# A nanobody against a transketolase C-terminal domain

An exposed glutamate, on a loop just beyond a helix bearing adjacent phenylalanines, marked the binding site on this bacterial transketolase C-terminal domain-containing protein. The binder was a nanobody, numbered here sequentially along its chain. All structures and binding changes came from computational prediction, with nothing measured in the laboratory.

Target: MAEPIEIGKADVVRVGKDLTLIAYGAMVPRVVDAANKLADDGIEAEVIDLMTISPLDEDTIIQSVKKTGRAVVVHEASRSFGVGAELCARINDKAFFHLEAPVKRVTGYDIHPPFFAREQHYLPSVLRIYDEARETLSI

Starting nanobody: EVQLVESGGGLVQAGGSLGLSCSASGLISSETKMGWYRQAPGKQREFVARIMGDVEKKYADTVKGRFTISRDNAKNTVYLQMNSLKPEDTAVYYCSSFTRDQEFYWGQGTLVTVSS

Predicted structure:
Amino acid sequence: MAEPIEIGKADVVRVGKDLTLIAYGAMVPRVVDAANKLADDGIEAEVIDLMTISPLDEDTIIQSVKKTGRAVVVHEASRSFGVGAELCARINDKAFFHLEAPVKRVTGYDIHPPFFAREQHYLPSVLRIYDEARETLSI
Amino acid sequence: EVQLVESGGGLVQAGGSLGLSCSASGLISSETKMGWYRQAPGKQREFVARIMGDVEKKYADTVKGRFTISRDNAKNTVYLQMNSLKPEDTAVYYCSSFTRDQEFYWGQGTLVTVSS
């Protein structure tokens, strides 16, 4: 019998021990590029692609964060706000004992969105993701 | 908001002992992680020990069996008892507080020098 509707599972795109980078959709390639930059510094980032946000694969995320102790959630600003907050709340609820630093959220905008905000474009840069990862590692 | 003040640093001979304390302004709840980190010259800050509640303790491998973390909730104070000190334990020691609302605070640090 053919397999029914596949339940959304997160994909561990890159195994690492130093921190967990969590992304969805268009952010995944940029997070992988940031992980490559971190590797040049000798930092092994684990990269999780959520694949879907409904359902959210909590178990994969929590297992990774319990291992690395540090989490950076990278998402588009407006469309991912609720998912990002929910993910941070779940990490805090289930993995707080294992966290070495606060969960960091990285979005595309600081406080001044682009002039054409109706376009889909709140995408954090590779450098911004890298810098925030370095910041959480400094704790 | 939490402010942390370390004390007890100083010069000690290898093999000796030293106790550090850290006074926190505000209440330390059972869910607040209190910890100690250290930074030797030219090195990155590293984890030493942390405590959550009265009994959930974690230590860096390099200090297990020699260092003991404890807390006194009535005094809002966290302690680090350091025994069998080695020259490589020389560092500035920082107290830390990590709350469940995702806020992390540092103290100013206290210098520990272990002479050979």

Each design was made from, and compared with, the parent sequence, meaning the best one so far.

## 1. R50E+M52S

In the binder's CDR2, R50 formed a salt bridge with target E100, and M52 rested against target F96 and F97. For binding, R50E+M52S was predicted to be detrimental, and the parent sequence stayed. E50 found no steady partner, and S52 reached only F97. Charge reversal beside the glutamate and a smaller hydrophobic surface could both have contributed.

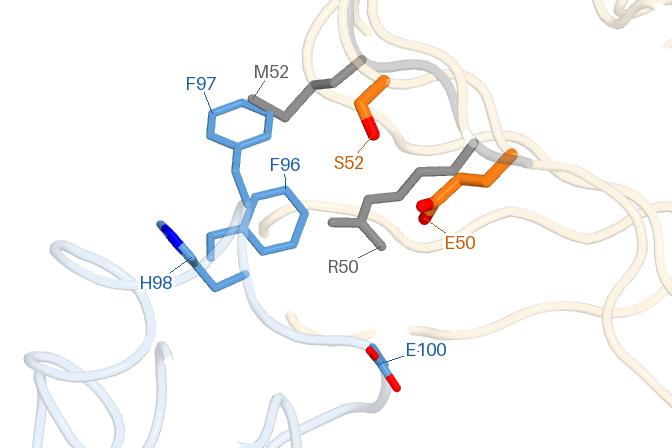
M52S and R50E near target F96, F97 and E100, with old side chains gray, new ones orange and target residues blue. In every panel, a dashed line is a polar contact in that particular model; the text counts only contacts that most of the models share.

## 2. K33I+R50N+R100L+F104L

Binder K33, in CDR1, hydrogen-bonded to the target backbone at F96, F97 and L99, while R50 paired with target E100. In CDR3, R100 hydrogen-bonded to target N92, and F104 lay against target P102 and I139. The predicted consequence was greatly weakened binding, and the design was dropped. No reliable complex emerged, perhaps because so many hydrogen-bond donors disappeared together.

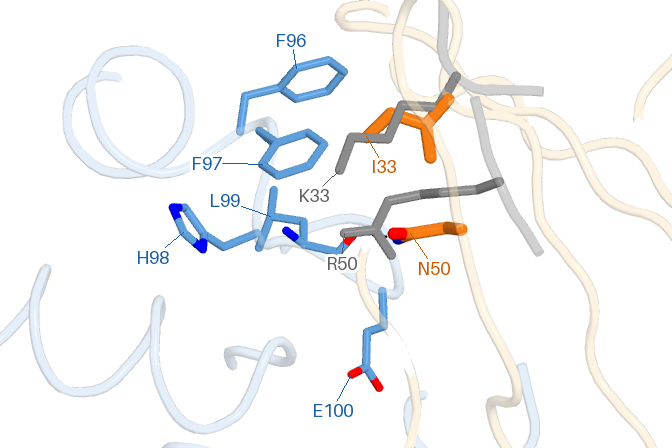
K33I and R50N near target F96, F97, L99 and E100.

## 3. T32S+E56K+K57I+T99G

Binder E56 leaned on target F97 and T99 grazed target F96, whereas T32 and K57 had no steady contacts. Under these replacements, modelled binding was better, and all were carried forward. The new residues hardly engaged the target. Elsewhere, binder K33 lost its bond to F97, M52 left F96, and R50 approached the similarly charged target R70. These contacts did not explain the gain.

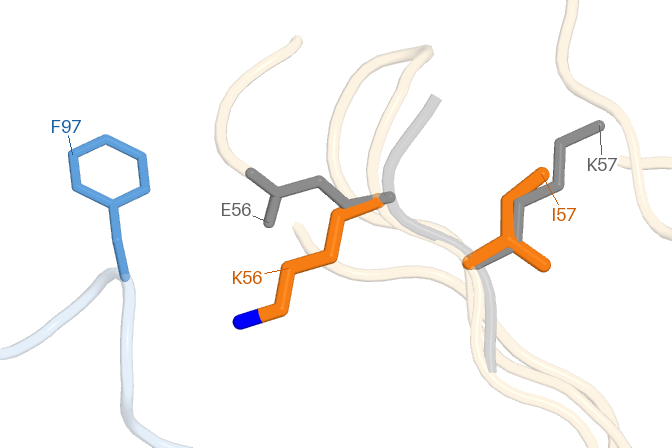
E56K and K57I near target F97, with the old binder laid onto the new pose.

## 4. K58R+G99Y+Q102Y

Binder K58 made a salt bridge with target E100, G99 brushed target F96, and Q102 hydrogen-bonded to target N92 and the V103 backbone. This variant showed a large loss in predicted affinity and was discarded. Its placement was uncertain. The bulky tyrosines may have crowded CDR3, and Y102 probably could not reproduce the bonds of the glutamine amide.

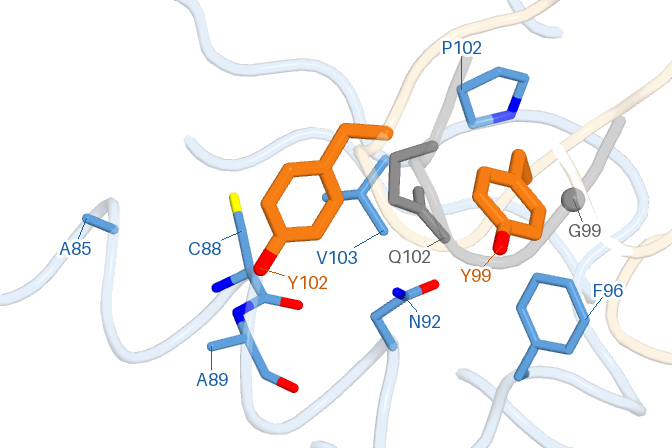
Q102Y and G99Y near target N92, F96, P102 and V103.

## 5. E31G+R50D+F98Y+G99A

Binder E31 touched target F97, R50 paired with target E100, and G99 skimmed target F96. Binder F98 nestled against F96 and the target loop from L99 to P102. The design was predicted to underperform the parent sequence badly and was set aside. Without a dependable model, the suspects included an aspartate facing E100 and a hydroxyl added to a largely nonpolar contact.

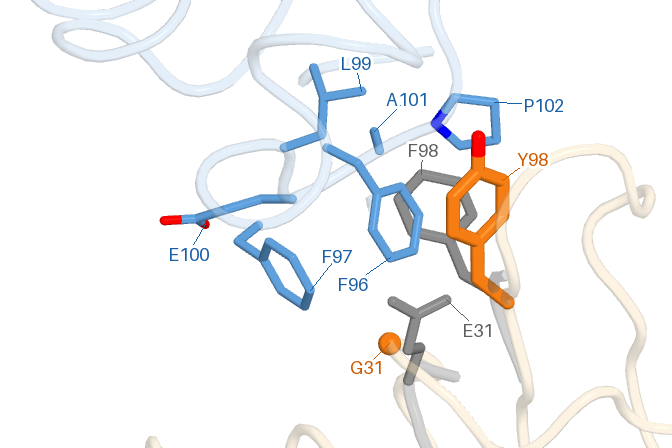
F98Y and E31G, laid onto the parent's pose, near target F96, F97 and L99 to P102.

## 6. K33H+F98L+G99S+F104R

Binder K33 bonded to the target backbone at F96 and L99, F98 spanned F96 and the adjoining loop, G99 grazed F96, and F104 covered target P102 and I139. The replacements were computed to be strongly detrimental and were not kept. H33 preserved the backbone bonds, and S99 still grazed F96. However, L98 reached only target A101 and P102, and R104 traded its packing for a bond to the target E100 backbone. Lost hydrophobic coverage was the likeliest cause.

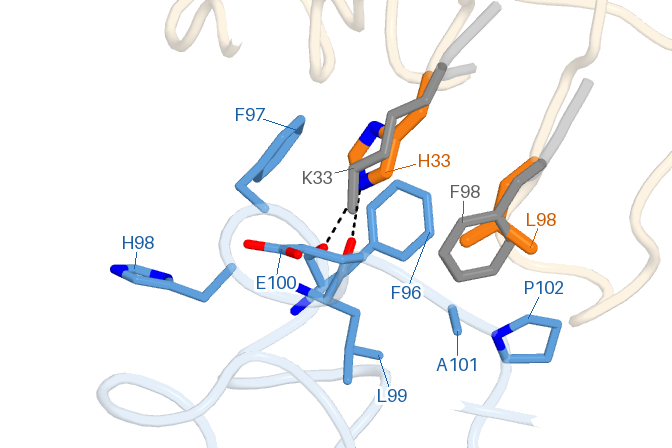
F98L and K33H near target F96, F97 and L99 to P102.

## 7. K33N+F104L

Binder K33 again supplied backbone bonds to target F96 and L99, and F104 covered target P102 and I139. The modelled consequence was strengthened binding, making this the parent sequence. N33 and L104 retained those contacts, suggesting that neither the lysine's charge nor the aromatic ring was required. Binder R50 added packing and a backbone hydrogen bond at target E100, and M52 settled against it too. This closer fit may have outweighed the packing lost between binder Q102 and target N92.

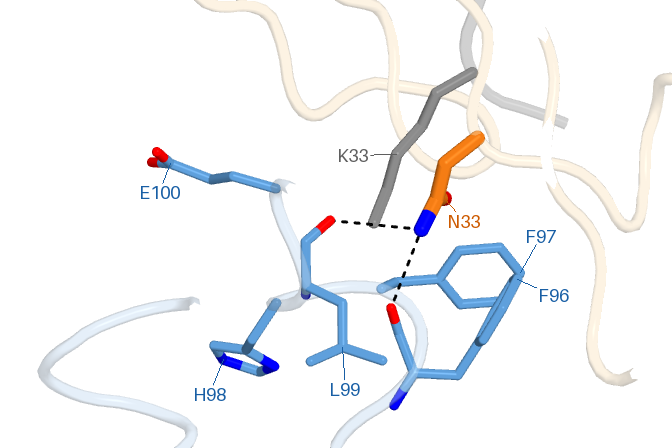
K33N near target F96, L99 and E100.

## 8. S32W+K58L+R100S+L104Y

Binder S32 lightly touched the target phenylalanines, K58 paired with target E100, R100 gripped target N92 and F96, and L104 met target P102 and I139. Under these replacements, predicted binding was far worse, so the parent sequence stood. No credible arrangement was found. Removing a salt bridge, shortening the arginine and adding large rings were all plausible causes.

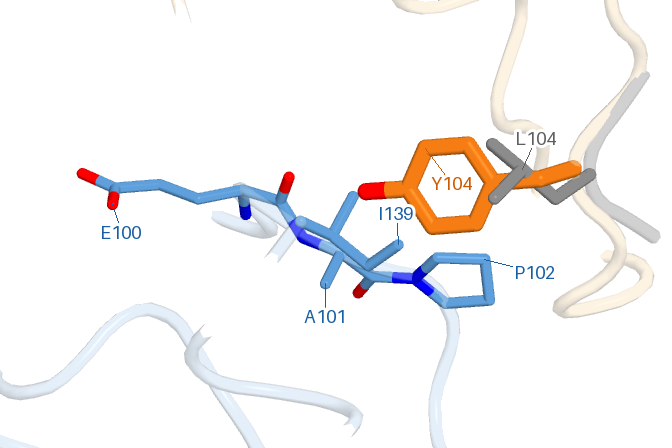
L104Y, laid onto the parent's pose, near target P102 and I139.

## 9. E31L+M52L+D54E

Binder E31 grazed target F96 and F97, M52 lay against target E100, and D54 had no steady partner. The variant showed essentially no change in predicted affinity and was not adopted. L31 remained peripheral and E54 unengaged. L52 extended its packing to target F97 and L99, with no apparent net benefit.

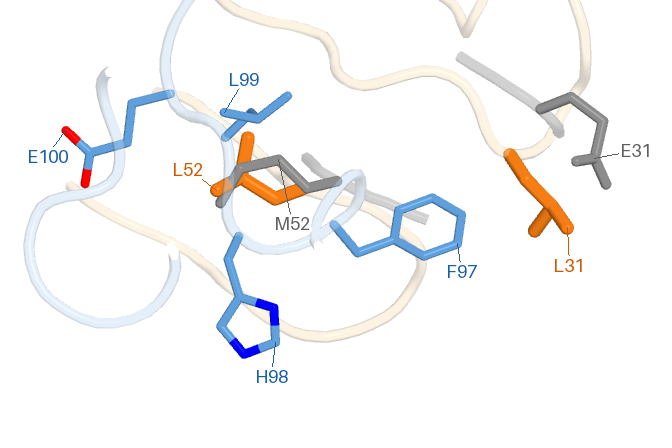
M52L and E31L near target F97, L99 and E100.

## 10. E31L+M34L+M52L

Binder E31 skirted the target phenylalanines and M52 touched target E100, while M34, in CDR1, had no steady target contact. This design was predicted to outbind the parent sequence and replaced it. The leucines made no new contacts, but binder S32 took over from N33 in packing against target F96 and bonding to the F96 and L99 backbone. Comparison with design 9 suggested that M34L helped reseat CDR1, although the absence of D54E could also have mattered.

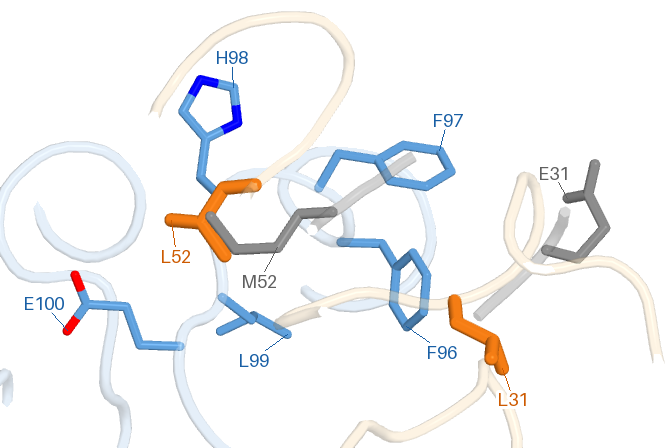
M52L and E31L near target F96, F97, L99 and E100.

## 11. N33Q+R100K

Binder N33 now hydrogen-bonded to the target E100 backbone. Binder R100 bonded to target N92 through both main chain and side chain, and packed against N92 and F96. For predicted binding, N33Q+R100K was severely detrimental, and it was rejected. Q33 lost its hydrogen bond, K100 kept only the main-chain bond and F96 packing, and binder L104 slipped off target P102. Though conservative, the replacements apparently disturbed a precise geometry.

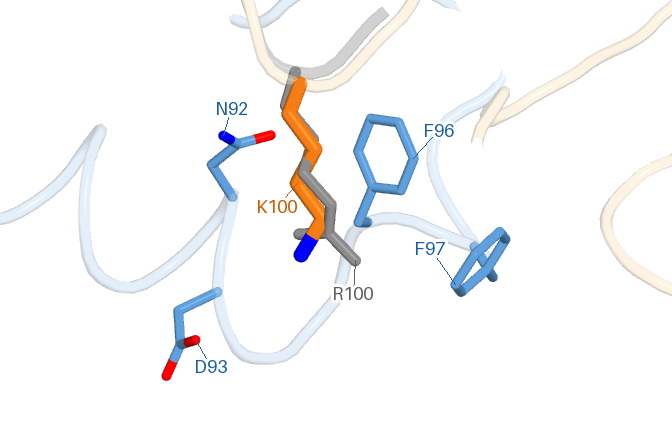
R100K near target N92 and F96.

## 12. S30M+R50T+R100T

Binder S30 brushed target F96, and R100 held target N92 and F96. Binder R50 paired with target E100 and bonded to the target I139 backbone. The computed consequence was much weaker binding, leaving the parent sequence in place. M30 stayed marginal, T50 lost steady contact, and T100 kept its packing but lacked the side-chain bond to N92. Binder K56 picked up E100 while K58 neared target R70, an apparently poor substitute for the arginines' reach.

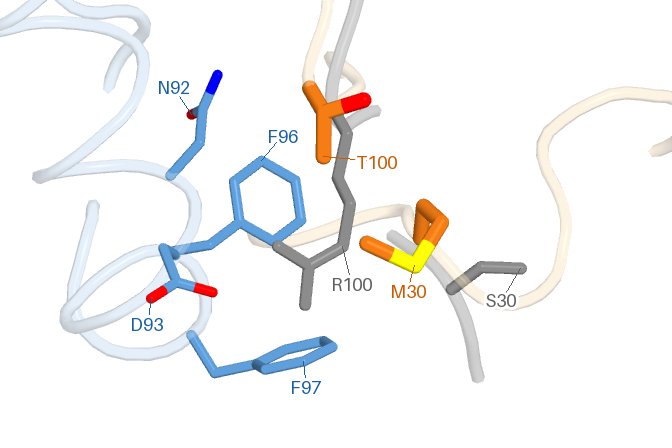
R100T and S30M near target N92 and F96.

## 13. L31W+K58Y

Binder L31 grazed target F96 and F97, and K58 formed a salt bridge with target E100. Under L31W+K58Y, modelled binding was far worse, and neither replacement was retained. W31 packed against F97, but Y58 scarcely reached E100. Binder S32 and N33 lost their existing backbone bonds, with N33 shifting to target F96 and L99. The missing salt bridge, a displaced CDR1, or both could have been responsible.

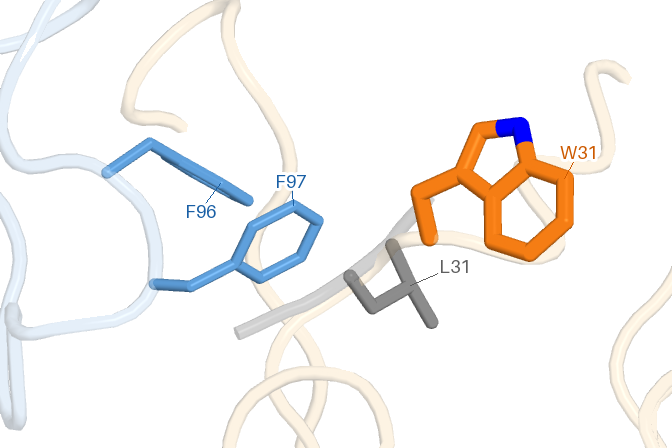
L31W near target F96 and F97.

## 14. R50V+R100T+L104I

Binder R50 engaged target E100 and I139, R100 held target N92 and F96, and L104 covered target P102 and I139. The variant suffered a large predicted loss in affinity and was abandoned. No trustworthy complex was obtained. As in design 12, losing both arginines seemed the likely problem, although the isoleucine's different branching may have contributed.

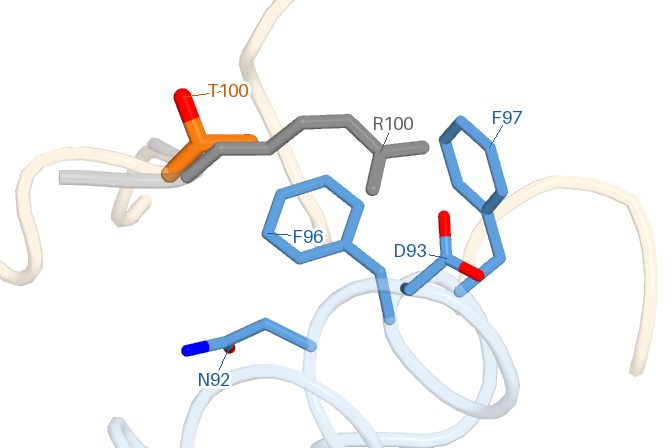
R100T near target N92 and F96.

## 15. S32D+R50Y+L52Y+L104K

Binder S32 bonded to the target backbone at F96 and L99, R50 and L52 flanked target E100, and L104 lay on target P102 and I139. The design was predicted to fall far short of the parent sequence and was not kept. Its binding mode was unresolved. Aspartate cannot ordinarily donate a side-chain hydrogen bond, tyrosine cannot form a salt bridge, and lysine probably suited the nonpolar patch poorly.

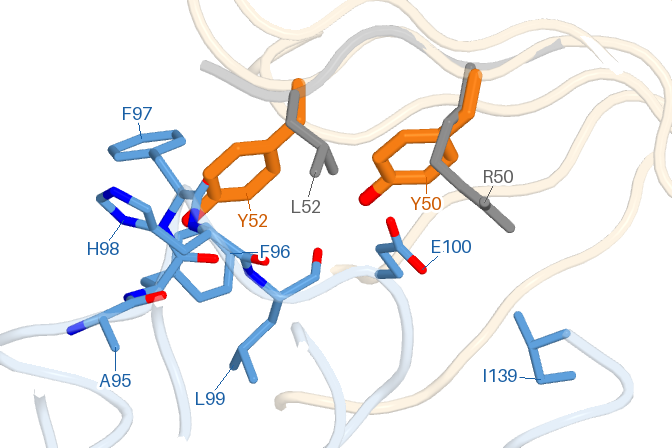
R50Y and L52Y, laid onto the parent's pose, near target F97, E100 and I139.

## What the predictions favored

Design 10 was the best overall, with a confidently modelled interface and predicted binding far better than at the start. It carried E31L+T32S+K33N+M34L+M52L+E56K+K57I+T99G+F104L.

Final nanobody: EVQLVESGGGLVQAGGSLGLSCSASGLISSLSNLGWYRQAPGKQREFVARILGDVKIKYADTVKGRFTISRDNAKNTVYLQMNSLKPEDTAVYYCSSFGRDQELYWGQGTLVTVSS

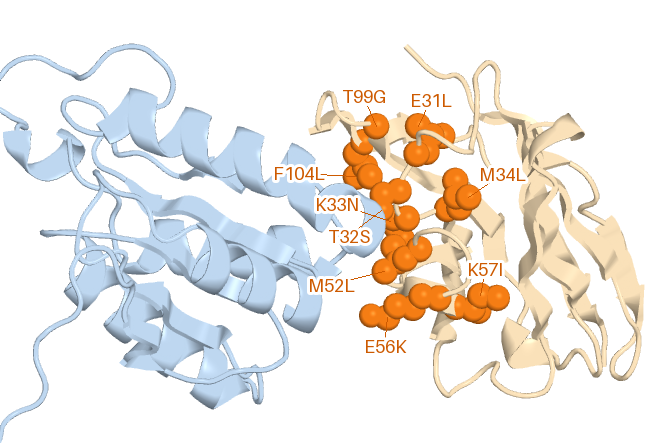
The final complex, with the target pale blue, the binder pale orange and side chains that differ from the start as orange spheres.

The predictions favored long, positive side chains around target E100, supplied by binder R50 and K58, with L52 packed alongside. Small polar residues, binder S32 and N33, suited the exposed target backbone at F96, L99 and E100. Binder F98 provided a broad hydrophobic face from target F96 to P102, and leucine sufficed at binder position 104 against target P102 and I139, the latter also met by framework Y37. Binder R100 and Q102 secured target N92 with hydrogen bonds, and Q102 also reached the target V103 backbone.

The models argued against removing the positive charges at binder positions 50 and 58, replacing F98, R100 or Q102, putting a charge at position 104, or adding tryptophan to CDR1. Because replacements always came in groups, these preferences were inferences from combinations, with no single replacement tested alone.